The target is an Abi family protein from Catenibacterium mitsuokai, possibly a single domain of it. The site is a mostly helical surface, with hydrophobic and aromatic side chains bordered by charged ones. The binder is a 66-residue minibinder with three helices.

Target sequence: MNKPFITYTAQVEKLTNEKHLIVTDTNFAITSLKNISYFGLIGGYKHPFIDVQTHKYMNNTSFEDIVTLYEFDEELRGLFFKYLCHIEIKLRSSISYYFCQKHGERQEEYLNPANYSKLLFCKWVVSSNLLQAML

Starting binder sequence: SSLQDLRDPMRRFAERAERSGSRAALDLAREVERAEREVDRARARGATEDELIAILSERLQGIHMN

Backbone model:
Amino acid sequence: MNKPFITYTAQVEKLTNEKHLIVTDTNFAITSLKNISYFGLIGGYKHPFIDVQTHKYMNNTSFEDIVTLYEFDEELRGLFFKYLCHIEIKLRSSISYYFCQKHGERQEEYLNPANYSKLLFCKWVVSSNLLQAML
Amino acid sequence: SSLQDLRDPMRRFAERAERSGSRAALDLAREVERAEREVDRARARGATEDELIAILSERLQGIHMN
């Protein structure tokens, strides 16, 4: 069953009135929801702050606390992805050198990006442990 | 270095969370600071940059699961 459309203002009112989230800067909250989305921001990062028995936010939890966690995870994901891409390049180069040394073949044939698509997927799996828990 | 790039967002997060009135935010900040200290100790023992990044990944992954 699809949920009805609600405005960003109504989303903030739901968080404050039904879930007891502290929102002191309504314009910041609306802007954050517009830029990230309710599902991406709230759905992705609320869980450390939720009381498991009431399903409402723990005392003194603010909208800013959720945004701070989101921004931290976004920065970490970007940095871990960048790091893993550097590892992929090193592995590709080392594998190509070994094959060319052993077989006397041109290095370009073994540097085909398609051969490294599985390696890129493995990089996403390593980094996704943090992100899957957050999503 | 890649490890140094991670220290800035960790420090910013801990600083922001320490100003929060939320117990959950403070607990997360303490976990992040603890992870950073574990990395420092491992580096002093000669851990490679790959090993240090793995330590951070595991520690930070566990913060929201506990």
């Amino acid at each position: 069953m699809n949920k009805p459309f609600i405005t960003y203002t109504a989303q903030v009112e739901k968080l404050t009135n039904e879930k007891h989230l502290i929102v002191t800067d309504t314009n910041f909250a609306i802007t954050s929801l517009k830029n990230i989305s309710y599902f991406g921001l709230i759905g992705g990062y609320k869980h450390p702050f939720i009381d498991v028995q009431t399903h409402k936010y723990m005392n003194n939890t603010s909208f800013e606390d959720i945004v701070t966690l989101y921004e931290f995870d976004e920065e970490l994901r970007g940095l871990f992805f960048k790091y893993l891409c550097h590892i992929e390049i090193k592995l590709r180069s080392s594998i190509s050198y070994y094959f060319c040394q052993k077989h006397g073949e041109r290095q370009e044939e073994y540097l085909n990006p398609a051969n490294y698509s599985k390696l890129l997927f493995c990089k996403w799996v390593v980094s996704s442990n943090l992100l899957q828990a957050m999503l | 270095s890649s490890l140094q790039d991670l220290r800035d967002p960790m420090r910013r997060f801990a600083e922001r969370a320490e100003r929060s009135g939320s117990r959950a935010a403070l607990d997360l900040a303490r976990e992040v600071e603890r992870a950073e200290r574990e990395v420092d100790r491992a580096r002093a023992r000669g851990a490679t940059e790959d090993e240090l990044i793995a330590i951070l990944s595991e520690r930070l992954q566990g913060i929201h699961m506990n």

All structures and binding effects described here come from computation, and none is an experimental result.

At the start, binder helix 1 runs along target T68, L69, F72, L79 and F80, with salt bridges to target E71 and E75. Helix 2 meets target P48, F49, L69 and F72, and helix 3 meets target L76, F80 and Y83. Each design mutates the reference, the best binder so far, and is compared with it.

## Design 1: positions 22 and 64

The S22→Q, H64→Q variant is predicted to bind the target far less avidly than the reference. Both are loop positions with only glancing contacts, S22 near target F49, N60 and D65, and H64 near target A133 and M134. The model finds no reliable placement for the variant, and such light contacts do not explain why.

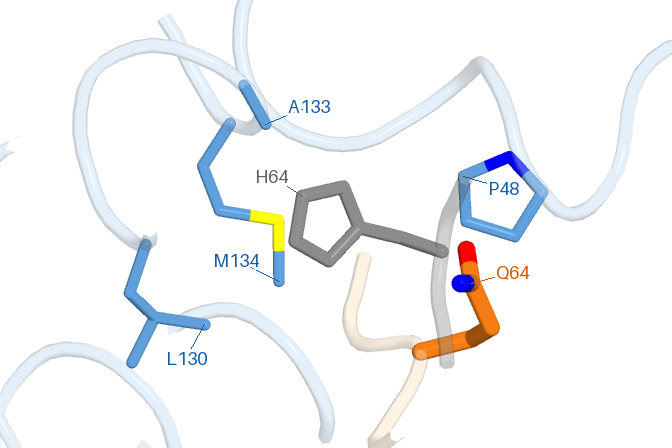
H64→Q near target P48, L130, A133 and M134, with the variant overlaid on the reference pose; close-ups show old side chains in gray, new ones in orange and target residues in blue. These views use one predicted model apiece and draw its polar contacts as dashes; the text counts only contacts that most of the models share.

## Design 2: positions 22 and 57

Following S22→T and S57→A, the target is expected to be bound much worse than by the reference. Threonine adds a methyl branch to the loop, while alanine removes the hydroxyl from a helix 3 residue lying against target F80. These small changes leave no dependable pose, and either could be responsible.

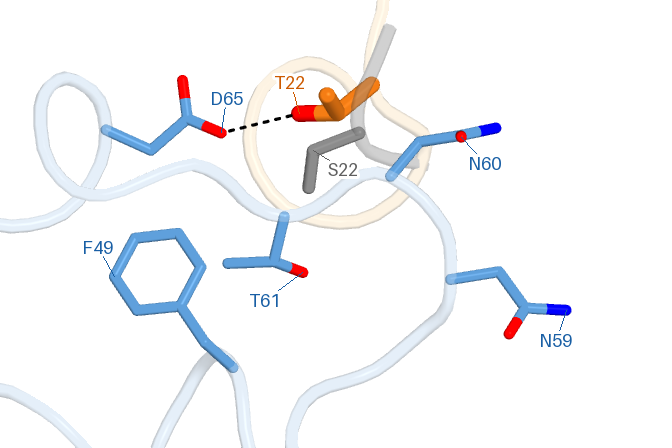
S22→T beside target F49, N59, N60, T61 and D65.

## Design 3: position 57

S57→R versus the reference: stronger predicted binding. Like serine, arginine rests against target F80. Its long chain and flat, charged tip can cover more of an aromatic ring, which may account for the gain. R57 is carried forward in the new reference.

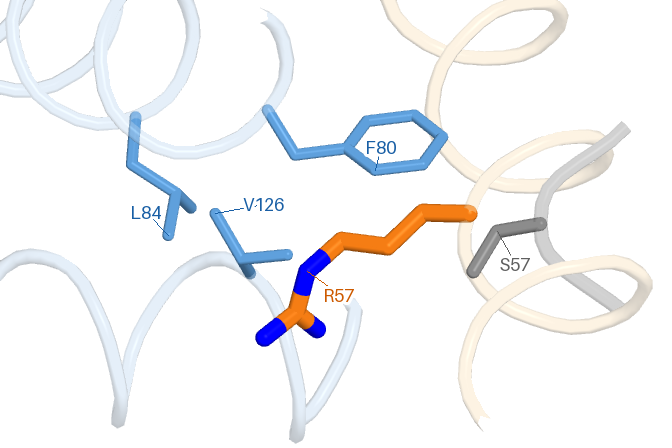
S57→R with target F80, L84 and V126.

## Design 4: positions 5 and 63

Modelled binding after D5→N and I63→M deteriorates sharply. In the reference, D5 on helix 1 forms a salt bridge with target K82, and loop residue I63 sits against target F72 and D73. Asparagine gives up the charge, and methionine replaces a branched side chain with a flexible one. Either might matter, but the variant has no trustworthy pose to inspect.

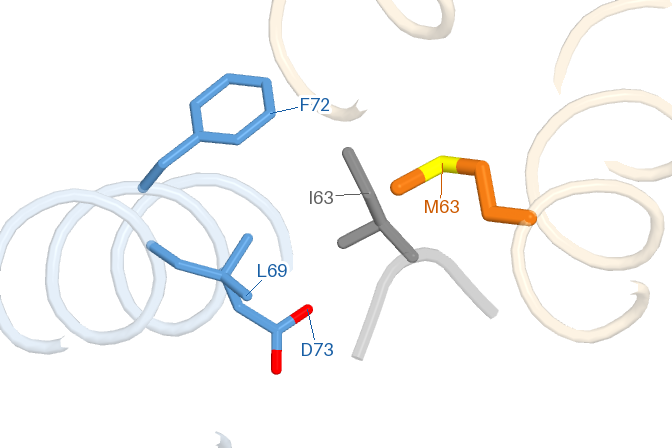
I63→M near target L69, F72 and D73, with the variant overlaid on the reference pose.

## Design 5: positions 24 and 25

According to the prediction, A24→V with A25→E makes the binder much worse at holding the target. On helix 2, A24 touches target F49, while A25 grazes target F49 and D65. The model cannot settle on a complex. Valine may crowd the ring, or glutamate may be repelled by the nearby aspartate.

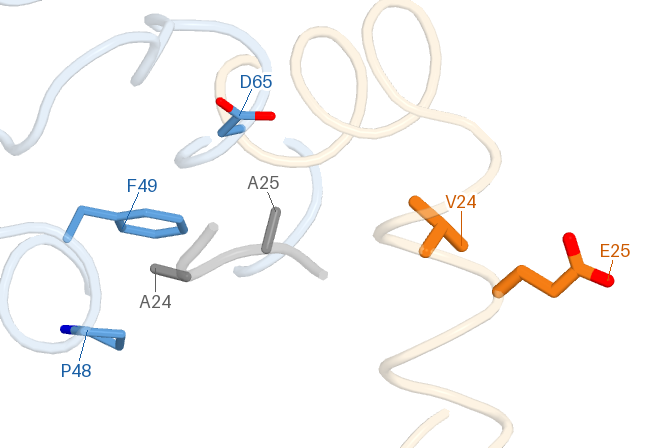
A24→V and A25→E near target P48, F49 and D65, with the variant overlaid on the reference pose.

## Design 6: position 20

It seems from the model that the S20→R variant binds far less strongly than the reference. S20, in the loop after helix 1, hydrogen-bonds to target D65. Arginine could in principle pair with that acid, yet no convincing pose emerges. The spot probably suits a short hydrogen-bond donor better than a long, charged one.

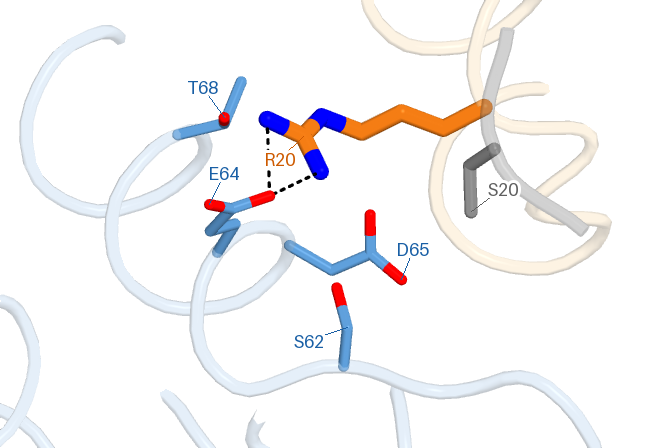
S20→R with target S62, E64, D65 and T68.

## Design 7: positions 25 and 56

The A25→V, L56→A variant is computed to bind less avidly than the reference. V25 makes fuller contact with target F49 and D65, and binder A24 reaches target P48, but binder F13 loses target L69. Position 56 on helix 3 only brushes target F80 with either side chain. Removing the leucine may loosen the binder's own packing, though the two mutations cannot be separated.

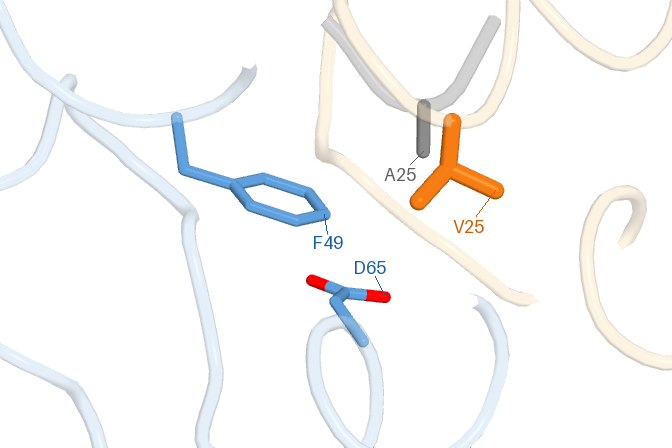
A25→V beside target F49 and D65.

## Design 8: positions 13 and 57

Following F13→R and R57→Q, the target is predicted to be held far more weakly. F13 on helix 1 nestles among target T68, L69 and F72, and R57 lies on target F80. The variant cannot be placed with confidence. A charge in the largely nonpolar F13 site is a plausible cause, although the favorable arginine at 57 is lost too.

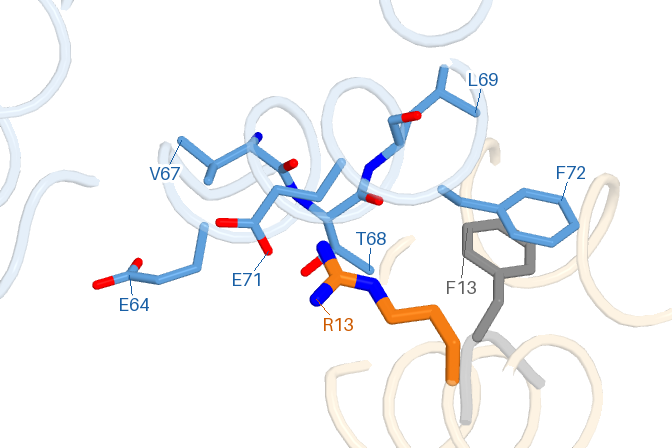
F13→R among target E64, V67, T68, L69, E71 and F72, with the variant overlaid on the reference pose.

## Design 9: position 24

A24→M versus the reference: much weaker predicted binding. Alanine's methyl group meets target F49 directly, and with methionine there the model finds no reliable arrangement. Together with the valine in design 5, this suggests that helix 2 approaches too closely here to admit a larger side chain.

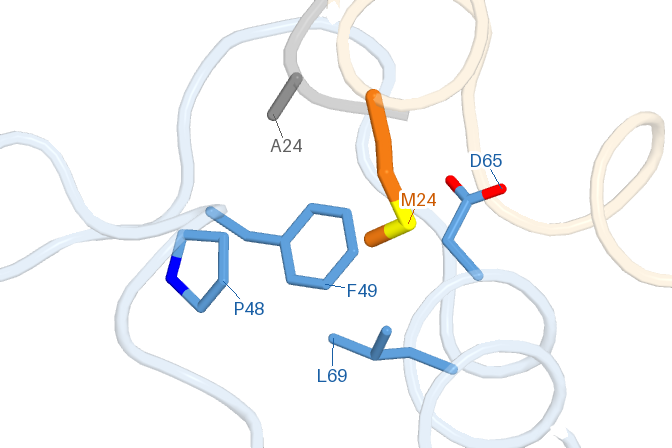
A24→M near target P48, F49, D65 and L69, with the variant overlaid on the reference pose.

## Design 10: positions 51 and 64

Computed binding after E51→H and H64→S drops steeply. E51 on helix 3 has no consistent contact with the target, while H64 lies against target D73 in this reference. No dependable pose remains. Serine may be too short to replace the histidine, but the lost charge at 51 could also affect the binder itself.

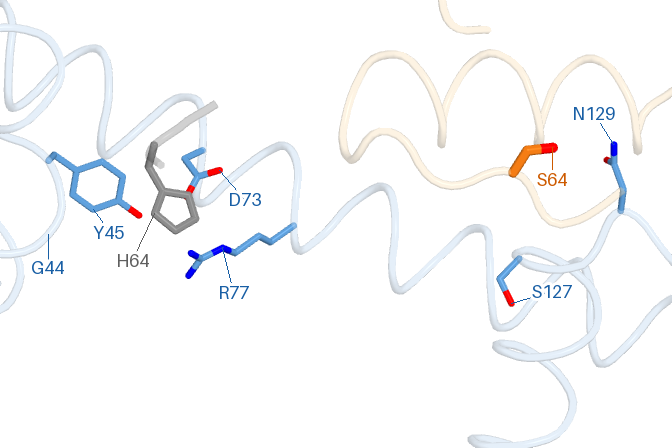
H64→S near target G44, Y45, D73, R77, S127 and N129, with the variant overlaid on the reference pose.

## Design 11: positions 16 and 22

According to the prediction, R16→S with S22→R leaves the binder far worse at holding the target. R16 on helix 1 leans on target T68 and forms a salt bridge with target E71, which serine cannot reproduce. The model gives no settled complex. Every replacement of S22 so far has fared badly, but always alongside another mutation, so its role is unresolved.

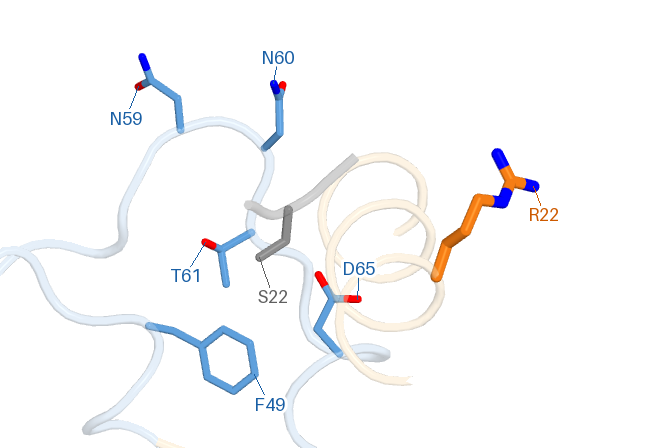
S22→R near target F49, N59, N60, T61 and D65, with the variant overlaid on the reference pose.

## Design 12: position 16

The R16→Y variant appears in the model to bind much less strongly than the reference. Tyrosine keeps target T68, adds target E64 and D65, and hydrogen-bonds to both the side chain and backbone of that aspartate. However, the salt bridge to target E71 is gone. The charge pair seems to be worth more than the new contacts.

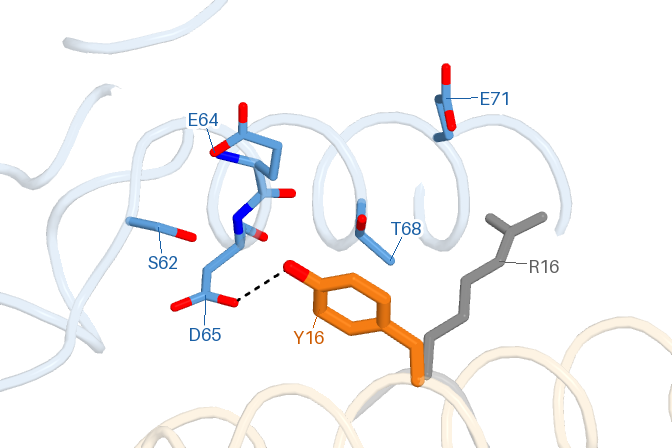
R16→Y with target S62, E64, D65, T68 and E71.

## Design 13: positions 2 and 53

The S2→Y, I53→V variant is expected to bind more avidly than the reference. At the start of helix 1, serine touches only target Y83, whereas tyrosine spreads over target L79, F80 and Y83. V53 on helix 3 keeps isoleucine's contact with target Y83. Binder H64 gains target R77, and binder L6 loses target F80. Wider coverage by the ring is a plausible explanation, though neither mutation is tested alone. Both enter the new reference.

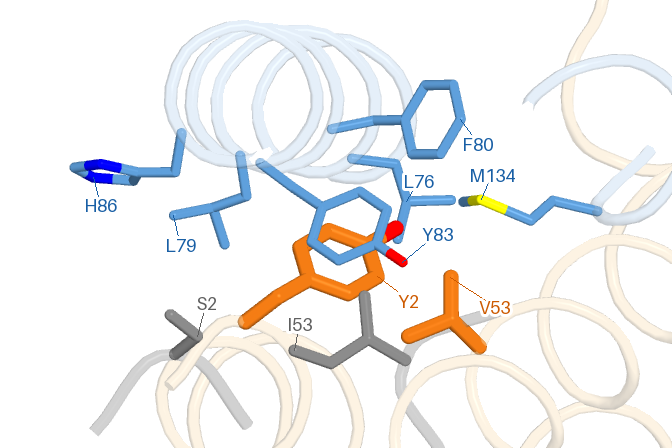
S2→Y and I53→V with target L76, L79, F80, Y83, H86 and M134.

## Design 14: positions 2 and 5

Following Y2→V and D5→I, the target is predicted to be bound far worse. V2 merely skims target L79, and I5 skims target E75 and L79 without aspartate's salt bridge to target K82. Further along helix 1, binder R12 and R16 lose their salt bridges and binder F13 loses target F72. New contacts from binder L6 to target E75, and from R16 to target E64 and D65, apparently do not compensate.

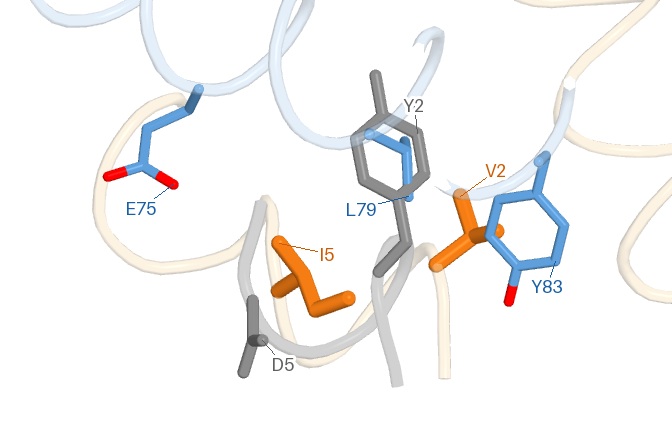
Y2→V and D5→I near target E75, L79 and Y83, with the reference binder overlaid on the new pose.

## Design 15: positions 6 and 25

L6→I with A25→M versus the reference: stronger predicted binding. I6 on helix 1 trades target L76 for F80 while keeping L79. M25 reaches across target F49, D65 and T68, filling space that alanine leaves open. The pose shifts, bringing binder A24, L56 and H64 against target P48, F80 and Y45, respectively. Binder D5, L28 and I63 lose target L79, P48 and F72, respectively. The gain may come from either side chain or from the new seating, and both mutations are carried forward.

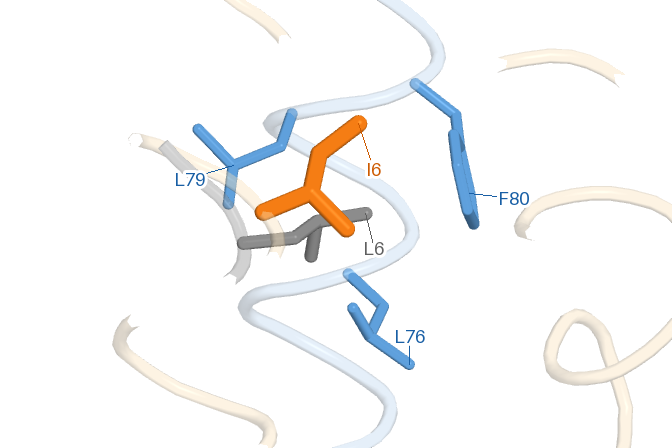
L6→I with target L76, L79 and F80.

## Design 16: positions 2 and 9

Modelled binding after Y2→D and P9→A remains comparable. In the shifted reference, Y2 lies against target K82, Y83 and H86. Aspartate keeps all three, now with a salt bridge to K82 and a hydrogen bond to H86. A9 on helix 1 retains target E75 but loses proline's contacts with target F72 and L79. Binder D5 also pairs with target K82, and target F80 touches binder V53 instead of L56. Polar gains may offset lost packing. The reference is unchanged.

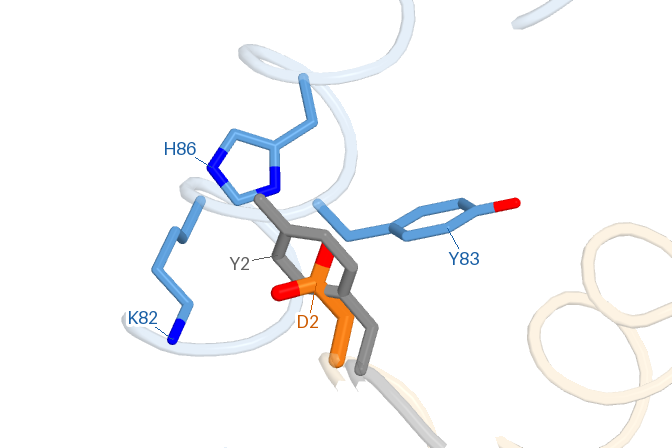
Y2→D with target K82, Y83 and H86.

## Overall result

The best binder is design 15, which carries S2→Y, L6→I, A25→M, I53→V and S57→R. It is predicted to bind far better than the start, with a confidently modelled interface.

Final binder sequence: SYLQDIRDPMRRFAERAERSGSRAMLDLAREVERAEREVDRARARGATEDELVAILRERLQGIHMN

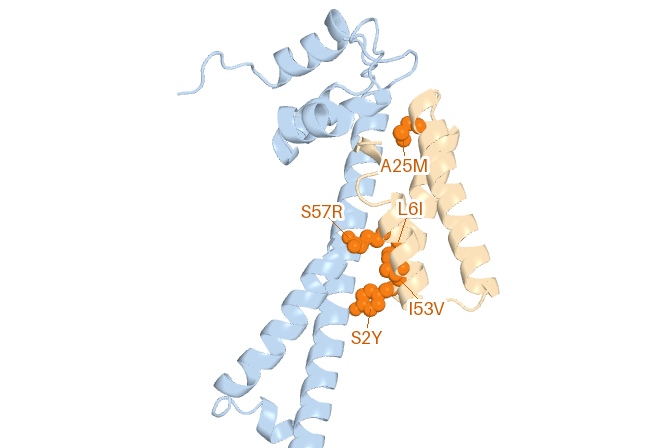
The final complex, with the target in pale blue, the binder in pale orange and side chains that differ from the start as orange spheres.

## What the target wants

The predictions favor nonpolar cover for the target's hydrophobic stripe. Binder P9, M10, F13 and V32 surround target F72, L28 meets target L69, and L60 meets target L76. Target F80 takes binder I6, L56, R57 and Q61, with arginine preferred over serine at 57.

At the acidic border, they favor binder R16 paired with target E71 and a short donor, S20, at target D65. Binder R12 pairs with target E75, and D50 hydrogen-bonds to target Y83. Near target F49, position 24 should stay small, while 25 accommodates methionine. Position 2 accepts tyrosine or, alongside P9→A, an aspartate facing target K82 and H86.

The predictions argue against bulk at binder positions 20 and 24 and against losing the charge at 16. Evidence from paired mutations also cautions against a charge at 13, an acid at 25, valine at 2, alanine at 56, and replacing D5, S22, I63 or H64.